Biochemist: The target is a putative viral acyltransferase: MIIKVPEKDLHIIWNEVEPLIKKALDDCYTSDDILKGLIKNNFQLFISWNNKVESAVVTEVAQYPQKKVCRYFLAGGSNMNNWLEPIQQEIEKFAKLNQCQSIEVAGRKGWARKLKGYEQKIYLFSKEI

The starting minibinder is: MGTRVLVEAEYEVRVRLRDGRVRTERGSASHAIESDEELDEQHQAFLAIVAALQIRKRVEREVARRGRLLSFRFAGVVLVNGRFAEFLRASN

Computed backbone of the complex, before any changes:
Amino acid sequence: MIIKVPEKDLHIIWNEVEPLIKKALDDCYTSDDILKGLIKNNFQLFISWNNKVESAVVTEVAQYPQKKVCRYFLAGGSNMNNWLEPIQQEIEKFAKLNQCQSIEVAGRKGWARKLKGYEQKIYLFSKEI
Amino acid sequence: MGTRVLVEAEYEVRVRLRDGRVRTERGSASHAIESDEELDEQHQAFLAIVAALQIRKRVEREVARRGRLLSFRFAGVVLVNGRFAEFLRASN
């Protein structure tokens, strides 16, 4: 079962979601930063249910000057084979309803093997200073 | 006026008692969530999940007082607002 979480009800489900999100964070965000972004409607939260909250996927709608896209921002959870395809279908439905022209993922190479119909566009390089 | 989401569920737990014995126990419980707003079907489904989580947490707390929970599942009938809800049933 895949549900987009209503923003006003985030607090009800947050204790179930935060552990899943926390494992997917990098050094740029805390779980509180994600929650604040969800409350402000900068992000969307999708969950999968299988006797428990099994996964959480955070998305972001980005408006470039010439293109509107939906991106997978974070994903956390267990038993990925149970929820990956259904949650993609719900996110694509959401993206279409919001007039997004494409969906993008900024993630590890393993995502490309699991995401049908995506092509690699860019590399990100980083240097500590 | 508003929306009330009531989950009524039968459940099955397996518990390791303090003496080491394992028992399978069955029970029933309900939980209601009320909103002042009229909610669409997707939002009501979300609240049904929240209500199911409250039932499970309540059962887990009760079991922890007398043993160690080995498993929990919804069993038999799960009703959301009086209607059968397959999406809340756990696979065994």

Structural biologist: Every structure and binding outcome here is predicted, not measured.

Biochemist: What happens with I to D at position 49 and A to F at position 90?

Structural biologist: The calculation strongly disfavors this mutant, and no reliable pose emerges. The binder's helical I49 lies against target W49, and its loop residue A90 against target N51. A charge beside the tryptophan is probably costly, though the bulky phenylalanine could also contribute.

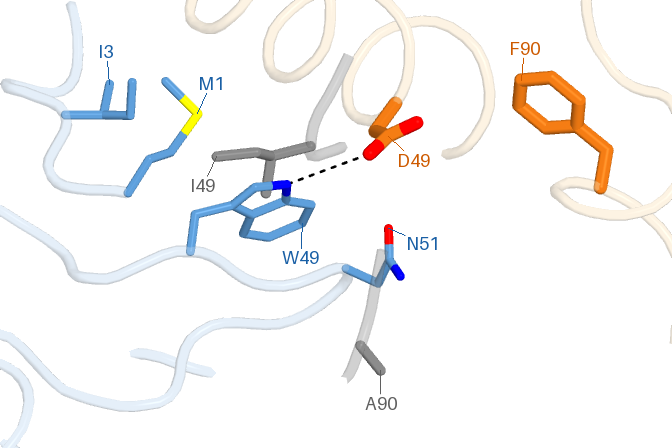
I to D at 49 and A to F at 90 near target M1, I3, W49 and N51, with old side chains gray, new ones orange and target residues blue. The close-ups each come from a single predicted structure, whose polar contacts are dashed; the text follows the consensus of the predictions, so the two can differ.

Biochemist: And H to R at position 43, with R to L at position 56?

Structural biologist: They are disfavored, and the pose is uncertain. In the starting helix, H43 rests on target P6 and hydrogen-bonds to D9, while R56 hydrogen-bonds to the backbone of target N51. Leucine's side chain cannot make that bond, but either substitution could be responsible.

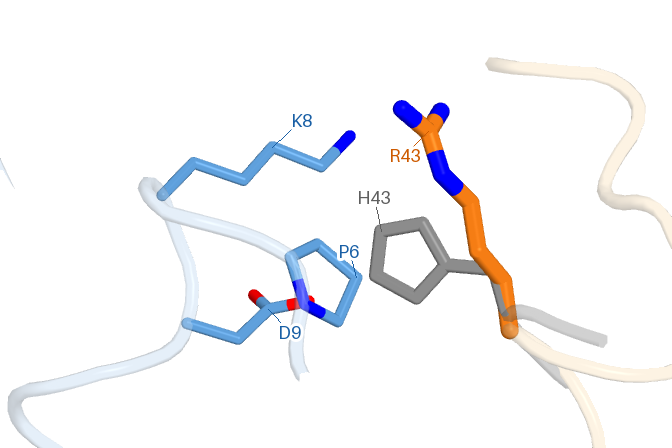
H to R at 43, with target P6, K8 and D9.

Biochemist: What about F to Y at position 46 and A to M at position 90?

Structural biologist: The calculation shows no real preference, so the starting design stays. Tyrosine keeps phenylalanine's contacts with target I3, V5, P6, D9 and I13, adding a hydrogen bond to the D9 backbone. M90 only grazes target N50 and N51.

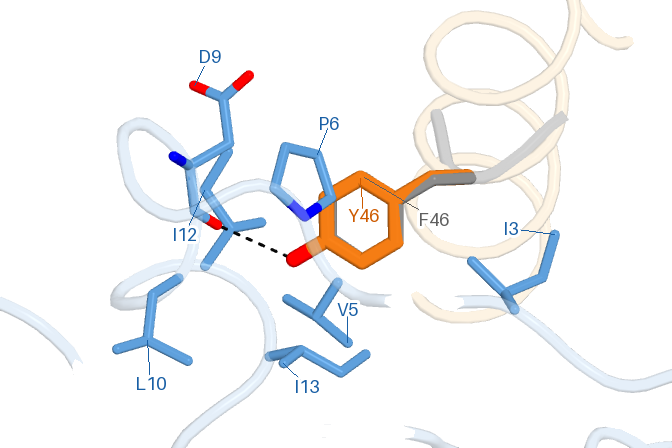
F to Y at 46, with target I3, V5, P6, D9 and I13 among the residues drawn.

Biochemist: How do Q to N at position 42 and R to K at position 89 fare?

Structural biologist: They are favored, and both enter the running best. In the helix, Q42 only brushes target I3 and K4, whereas the shorter asparagine settles against I3 and hydrogen-bonds to the K4 backbone. Strand position 89 has no lasting contact either way, so N42 is the likelier cause, though this pair cannot establish that.

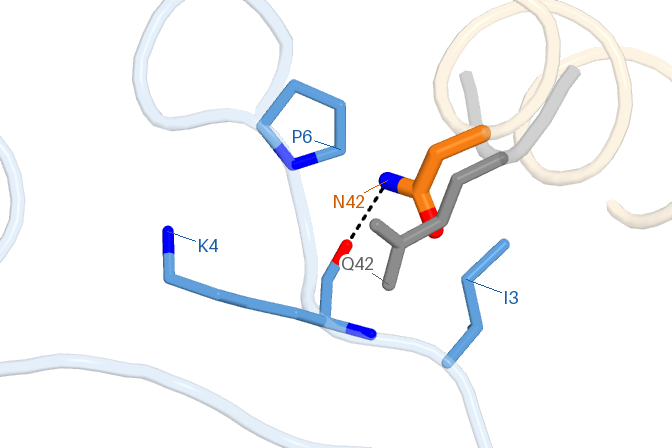
Q to N at 42, with target I3, K4 and P6.

Biochemist: Suppose we take N to F at position 42 and F to M at position 46?

Structural biologist: That is heavily disfavored, with no dependable pose. Phenylalanine cannot supply the side-chain hydrogen bond to target K4, and flexible methionine may cover the patch around target V5 and I13 less well than a ring. The two effects cannot be separated.

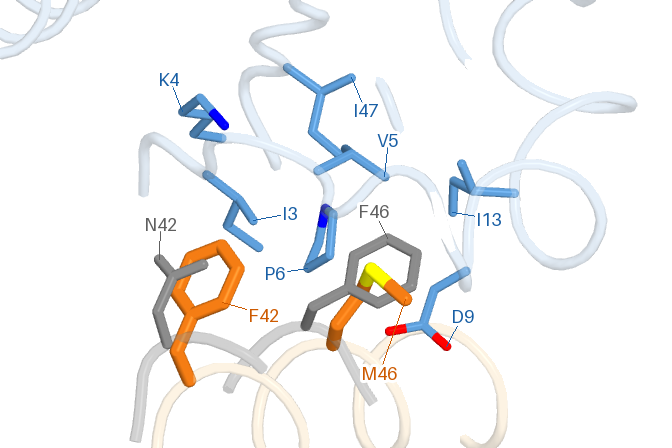
N to F at 42 and F to M at 46, with target residues including I3, K4, V5 and I13.

Biochemist: What of L to P at position 53 and R to Q at position 73?

Structural biologist: The calculation strongly disfavors them and cannot place the binder with confidence. L53 nestles against target E16 and W49, while strand residue R73 only skims target N51. Proline lacks the backbone NH a helix needs, making it the likelier culprit.

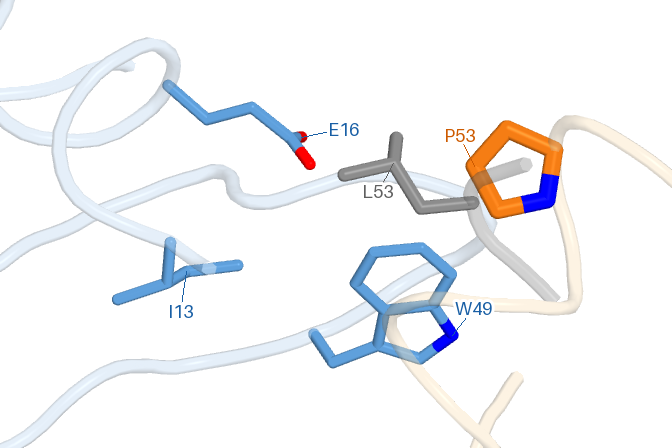
L to P at 53, with target I13, E16 and W49.

Biochemist: And S to R at position 35?

Structural biologist: This mutant is favored and becomes the running best. The serine, on a strand, has no stable target contact. Arginine is long and positively charged, and its new salt bridge with target D9 plausibly explains the gain.

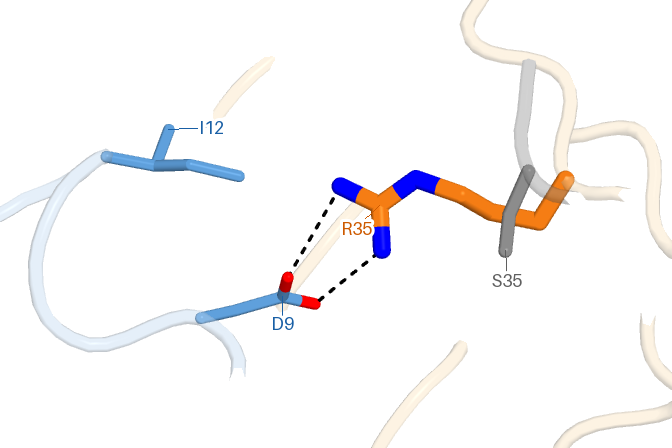
S to R at 35, with target D9 and I12.

Biochemist: What does A to L at position 52 do?

Structural biologist: It is neither favored nor disfavored, so alanine stays. Both side chains meet target W49 from the helix. Binder S91 gains a hydrogen bond to target N50, but the links from binder N42, R56 and K57 to target I3, N51 and E16 disappear. The extra bulk seems merely to trade contacts.

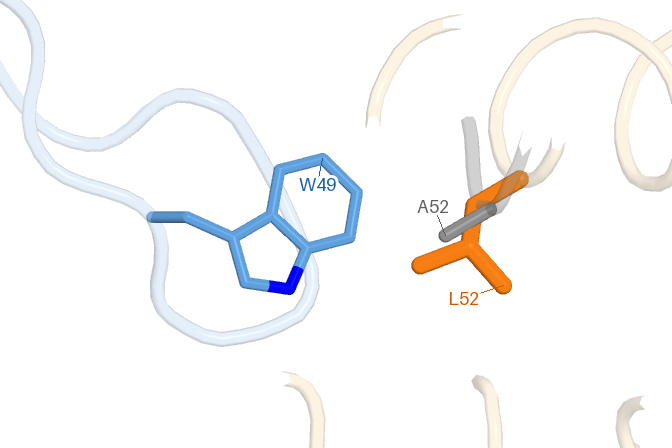
A to L at 52, with target W49.

Biochemist: How about F to D at position 72?

Structural biologist: The calculation disfavors it. Either residue makes only glancing contact with target N51 from its strand. Elsewhere, binder F46 and S91 gain contacts, while N42, A52 and R56 lose their hold on target I3, W49 and N51. The phenylalanine may support the binder's own fold.

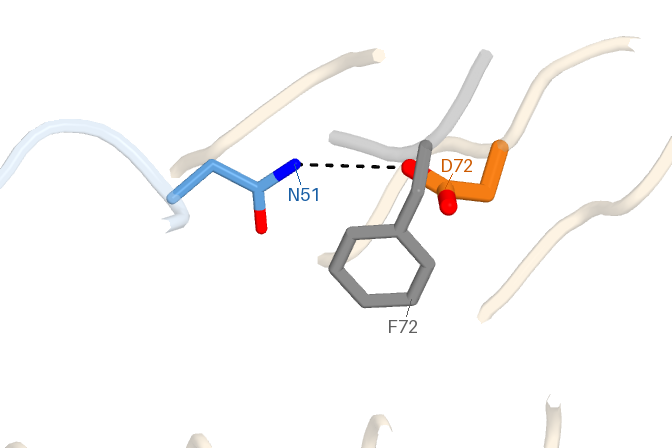
F to D at 72, with target N51.

Biochemist: Take E to P at position 38 with F to L at position 74.

Structural biologist: The pair is favored, and both are carried forward. Loop position 38 stays clear of the target. Strand position 74 keeps its backbone hydrogen bond to target N51 but stops packing against W49 and N51. Binder I49 now reaches target M1 and binder S91 bonds to target N50, while binder F87 and L88 lose links to M1 and W49. A stiffer loop or a resettled strand could each explain the gain.

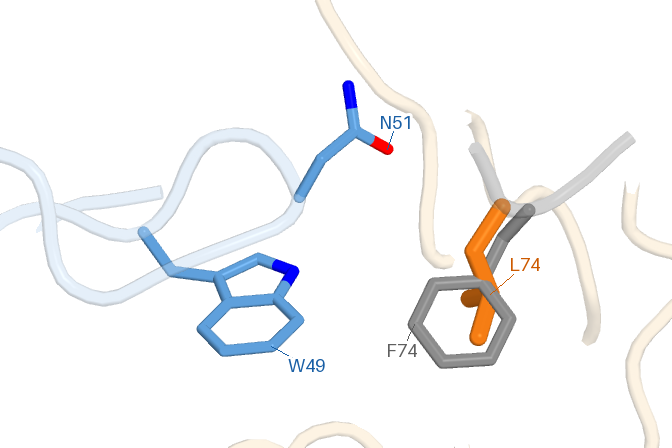
F to L at 74, with target W49 and N51.

Biochemist: What about F to L at position 72?

Structural biologist: Leucine is disfavored, despite turning a faint contact with target N51 into a backbone hydrogen bond. The contacts do not explain this. Since aspartate also fares worse, I infer that the aromatic ring itself matters.

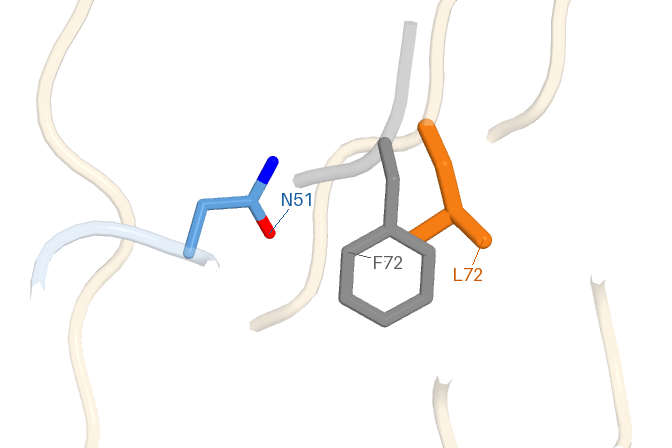
F to L at 72, with target N51.

Biochemist: And G to A at position 2, with E to F at position 86?

Structural biologist: The calculation is indifferent, and neither is kept. Loop position 2 does not engage the target, and strand position 86 lies against target M1 with either side chain, so a ring apparently adds little.

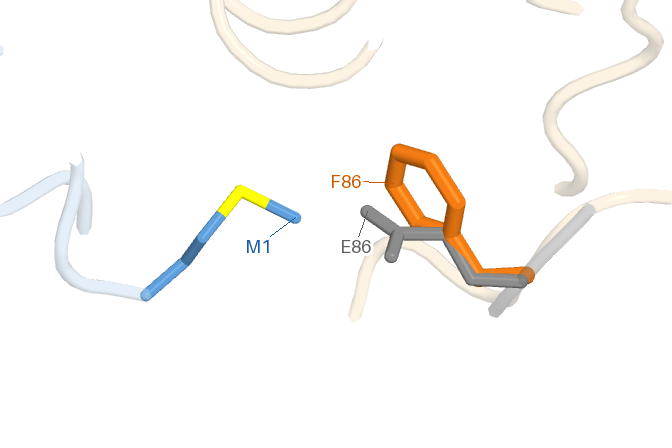
E to F at 86, with target M1.

Biochemist: How does S to N at position 91 do?

Structural biologist: It comes out disfavored. This loop serine hydrogen-bonds to target N50, including through the backbone, while asparagine holds no lasting contact. Binder L74 and R83 gain contacts, but I49 leaves target M1, and L53 leaves target E16 and W49. The smaller serine probably fits this loop better.

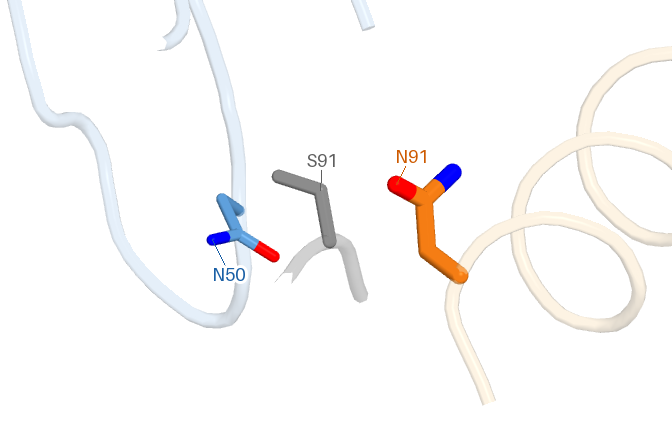
S to N at 91, with target N50.

Biochemist: What happens with R to F at position 73 and L to F at position 88?

Structural biologist: They are strongly disfavored. Position 73 loses its light touch on target N51, and strand position 88 switches from target M1 to W49. Binder R56, L74 and S91 also lose links to target K52, N51 and N50. Loosening the grip on that loop may be the cost, though neither substitution can be singled out.

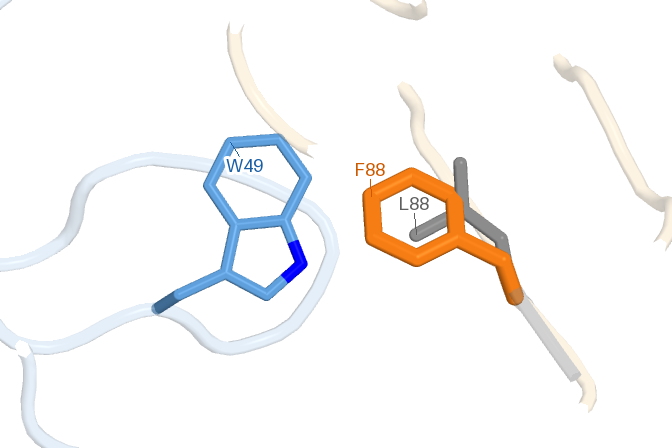
L to F at 88, with target W49 and the old binder laid onto the new pose.

Biochemist: And N to Q at position 42?

Structural biologist: The calculation disfavors this reversion. Asparagine lies against target K4 and hydrogen-bonds to its backbone, while glutamine, one methylene longer, rests on target I3 instead. This isolates position 42 and supports asparagine's part in the earlier gain.

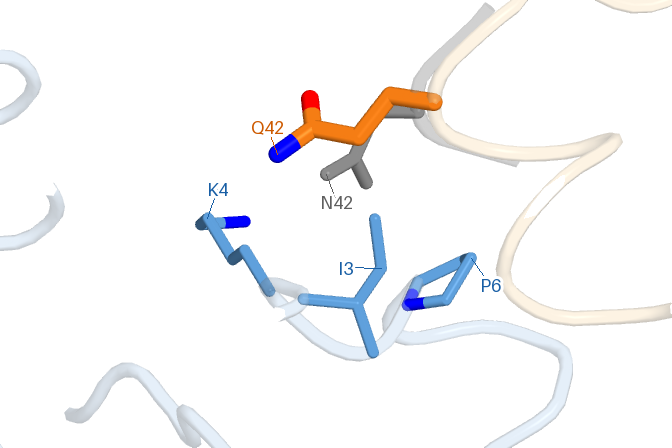
N to Q at 42, with target I3, K4 and P6.

Biochemist: What about G to A at position 2 and L to Y at position 79?

Structural biologist: Neither design is favored over the other, so the running best stands. The loop and strand positions involved make no persistent target contact, before or after.

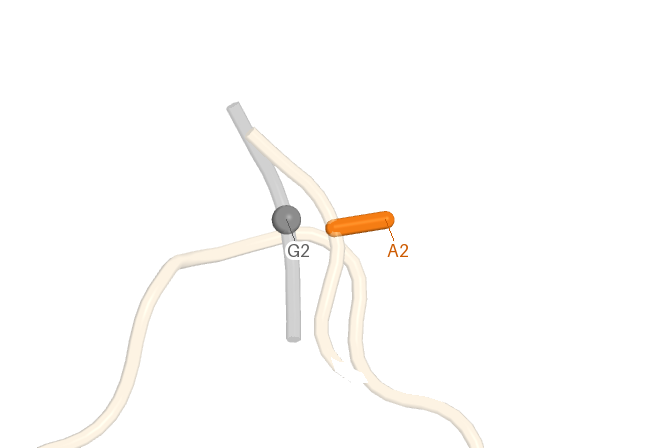
G to A at 2, with no target residue close enough to draw.

Biochemist: Which design is best overall?

Structural biologist: The one with R35, P38, N42, L74 and K89. The calculation strongly favors it over the start, and its predicted interface is confident: MGTRVLVEAEYEVRVRLRDGRVRTERGSASHAIERDEPLDENHQAFLAIVAALQIRKRVEREVARRGRLLSFRLAGVVLVNGRFAEFLKASN

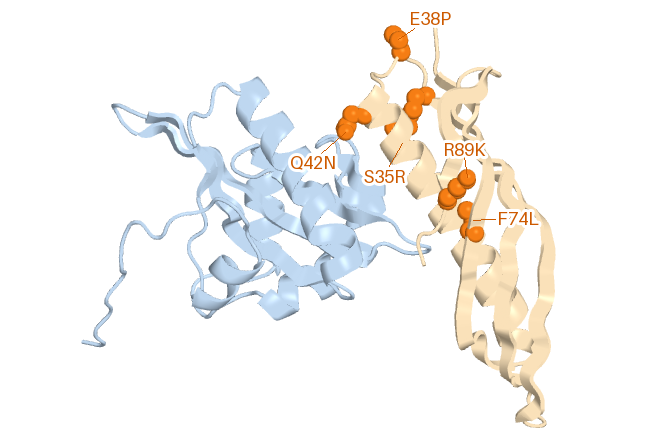
The final complex, with the target pale blue, the binder pale orange and side chains that differ from the start as orange spheres.

Biochemist: So what does this target want from a binder?

Structural biologist: The predictions favor a helix with a hydrophobic face. An aromatic ring at binder position 46 covers target I3, V5, P6 and I13, binder V50 meets target I12, and binder I49, A52 and L53 gather around target W49.

Polar partners surround that core. Binder R35 and H43 engage target D9, binder E37 pairs with target K8, and binder K57 with target E16. A short amide at binder position 42 suits the target's K4 backbone. Binder R56, the L74 backbone and a small serine at 91 hold the target's loop from N50 to K52, while binder E86 and L88 flank target M1.

The predictions argue against replacing binder F72 with aspartate or leucine, or lengthening N42 or S91. With less certainty, because the substitutions come in pairs, they also disfavor charge at binder position 49, proline in the helix, losing the ring at 46, changing H43 and R56, and adding rings at 73 and 88.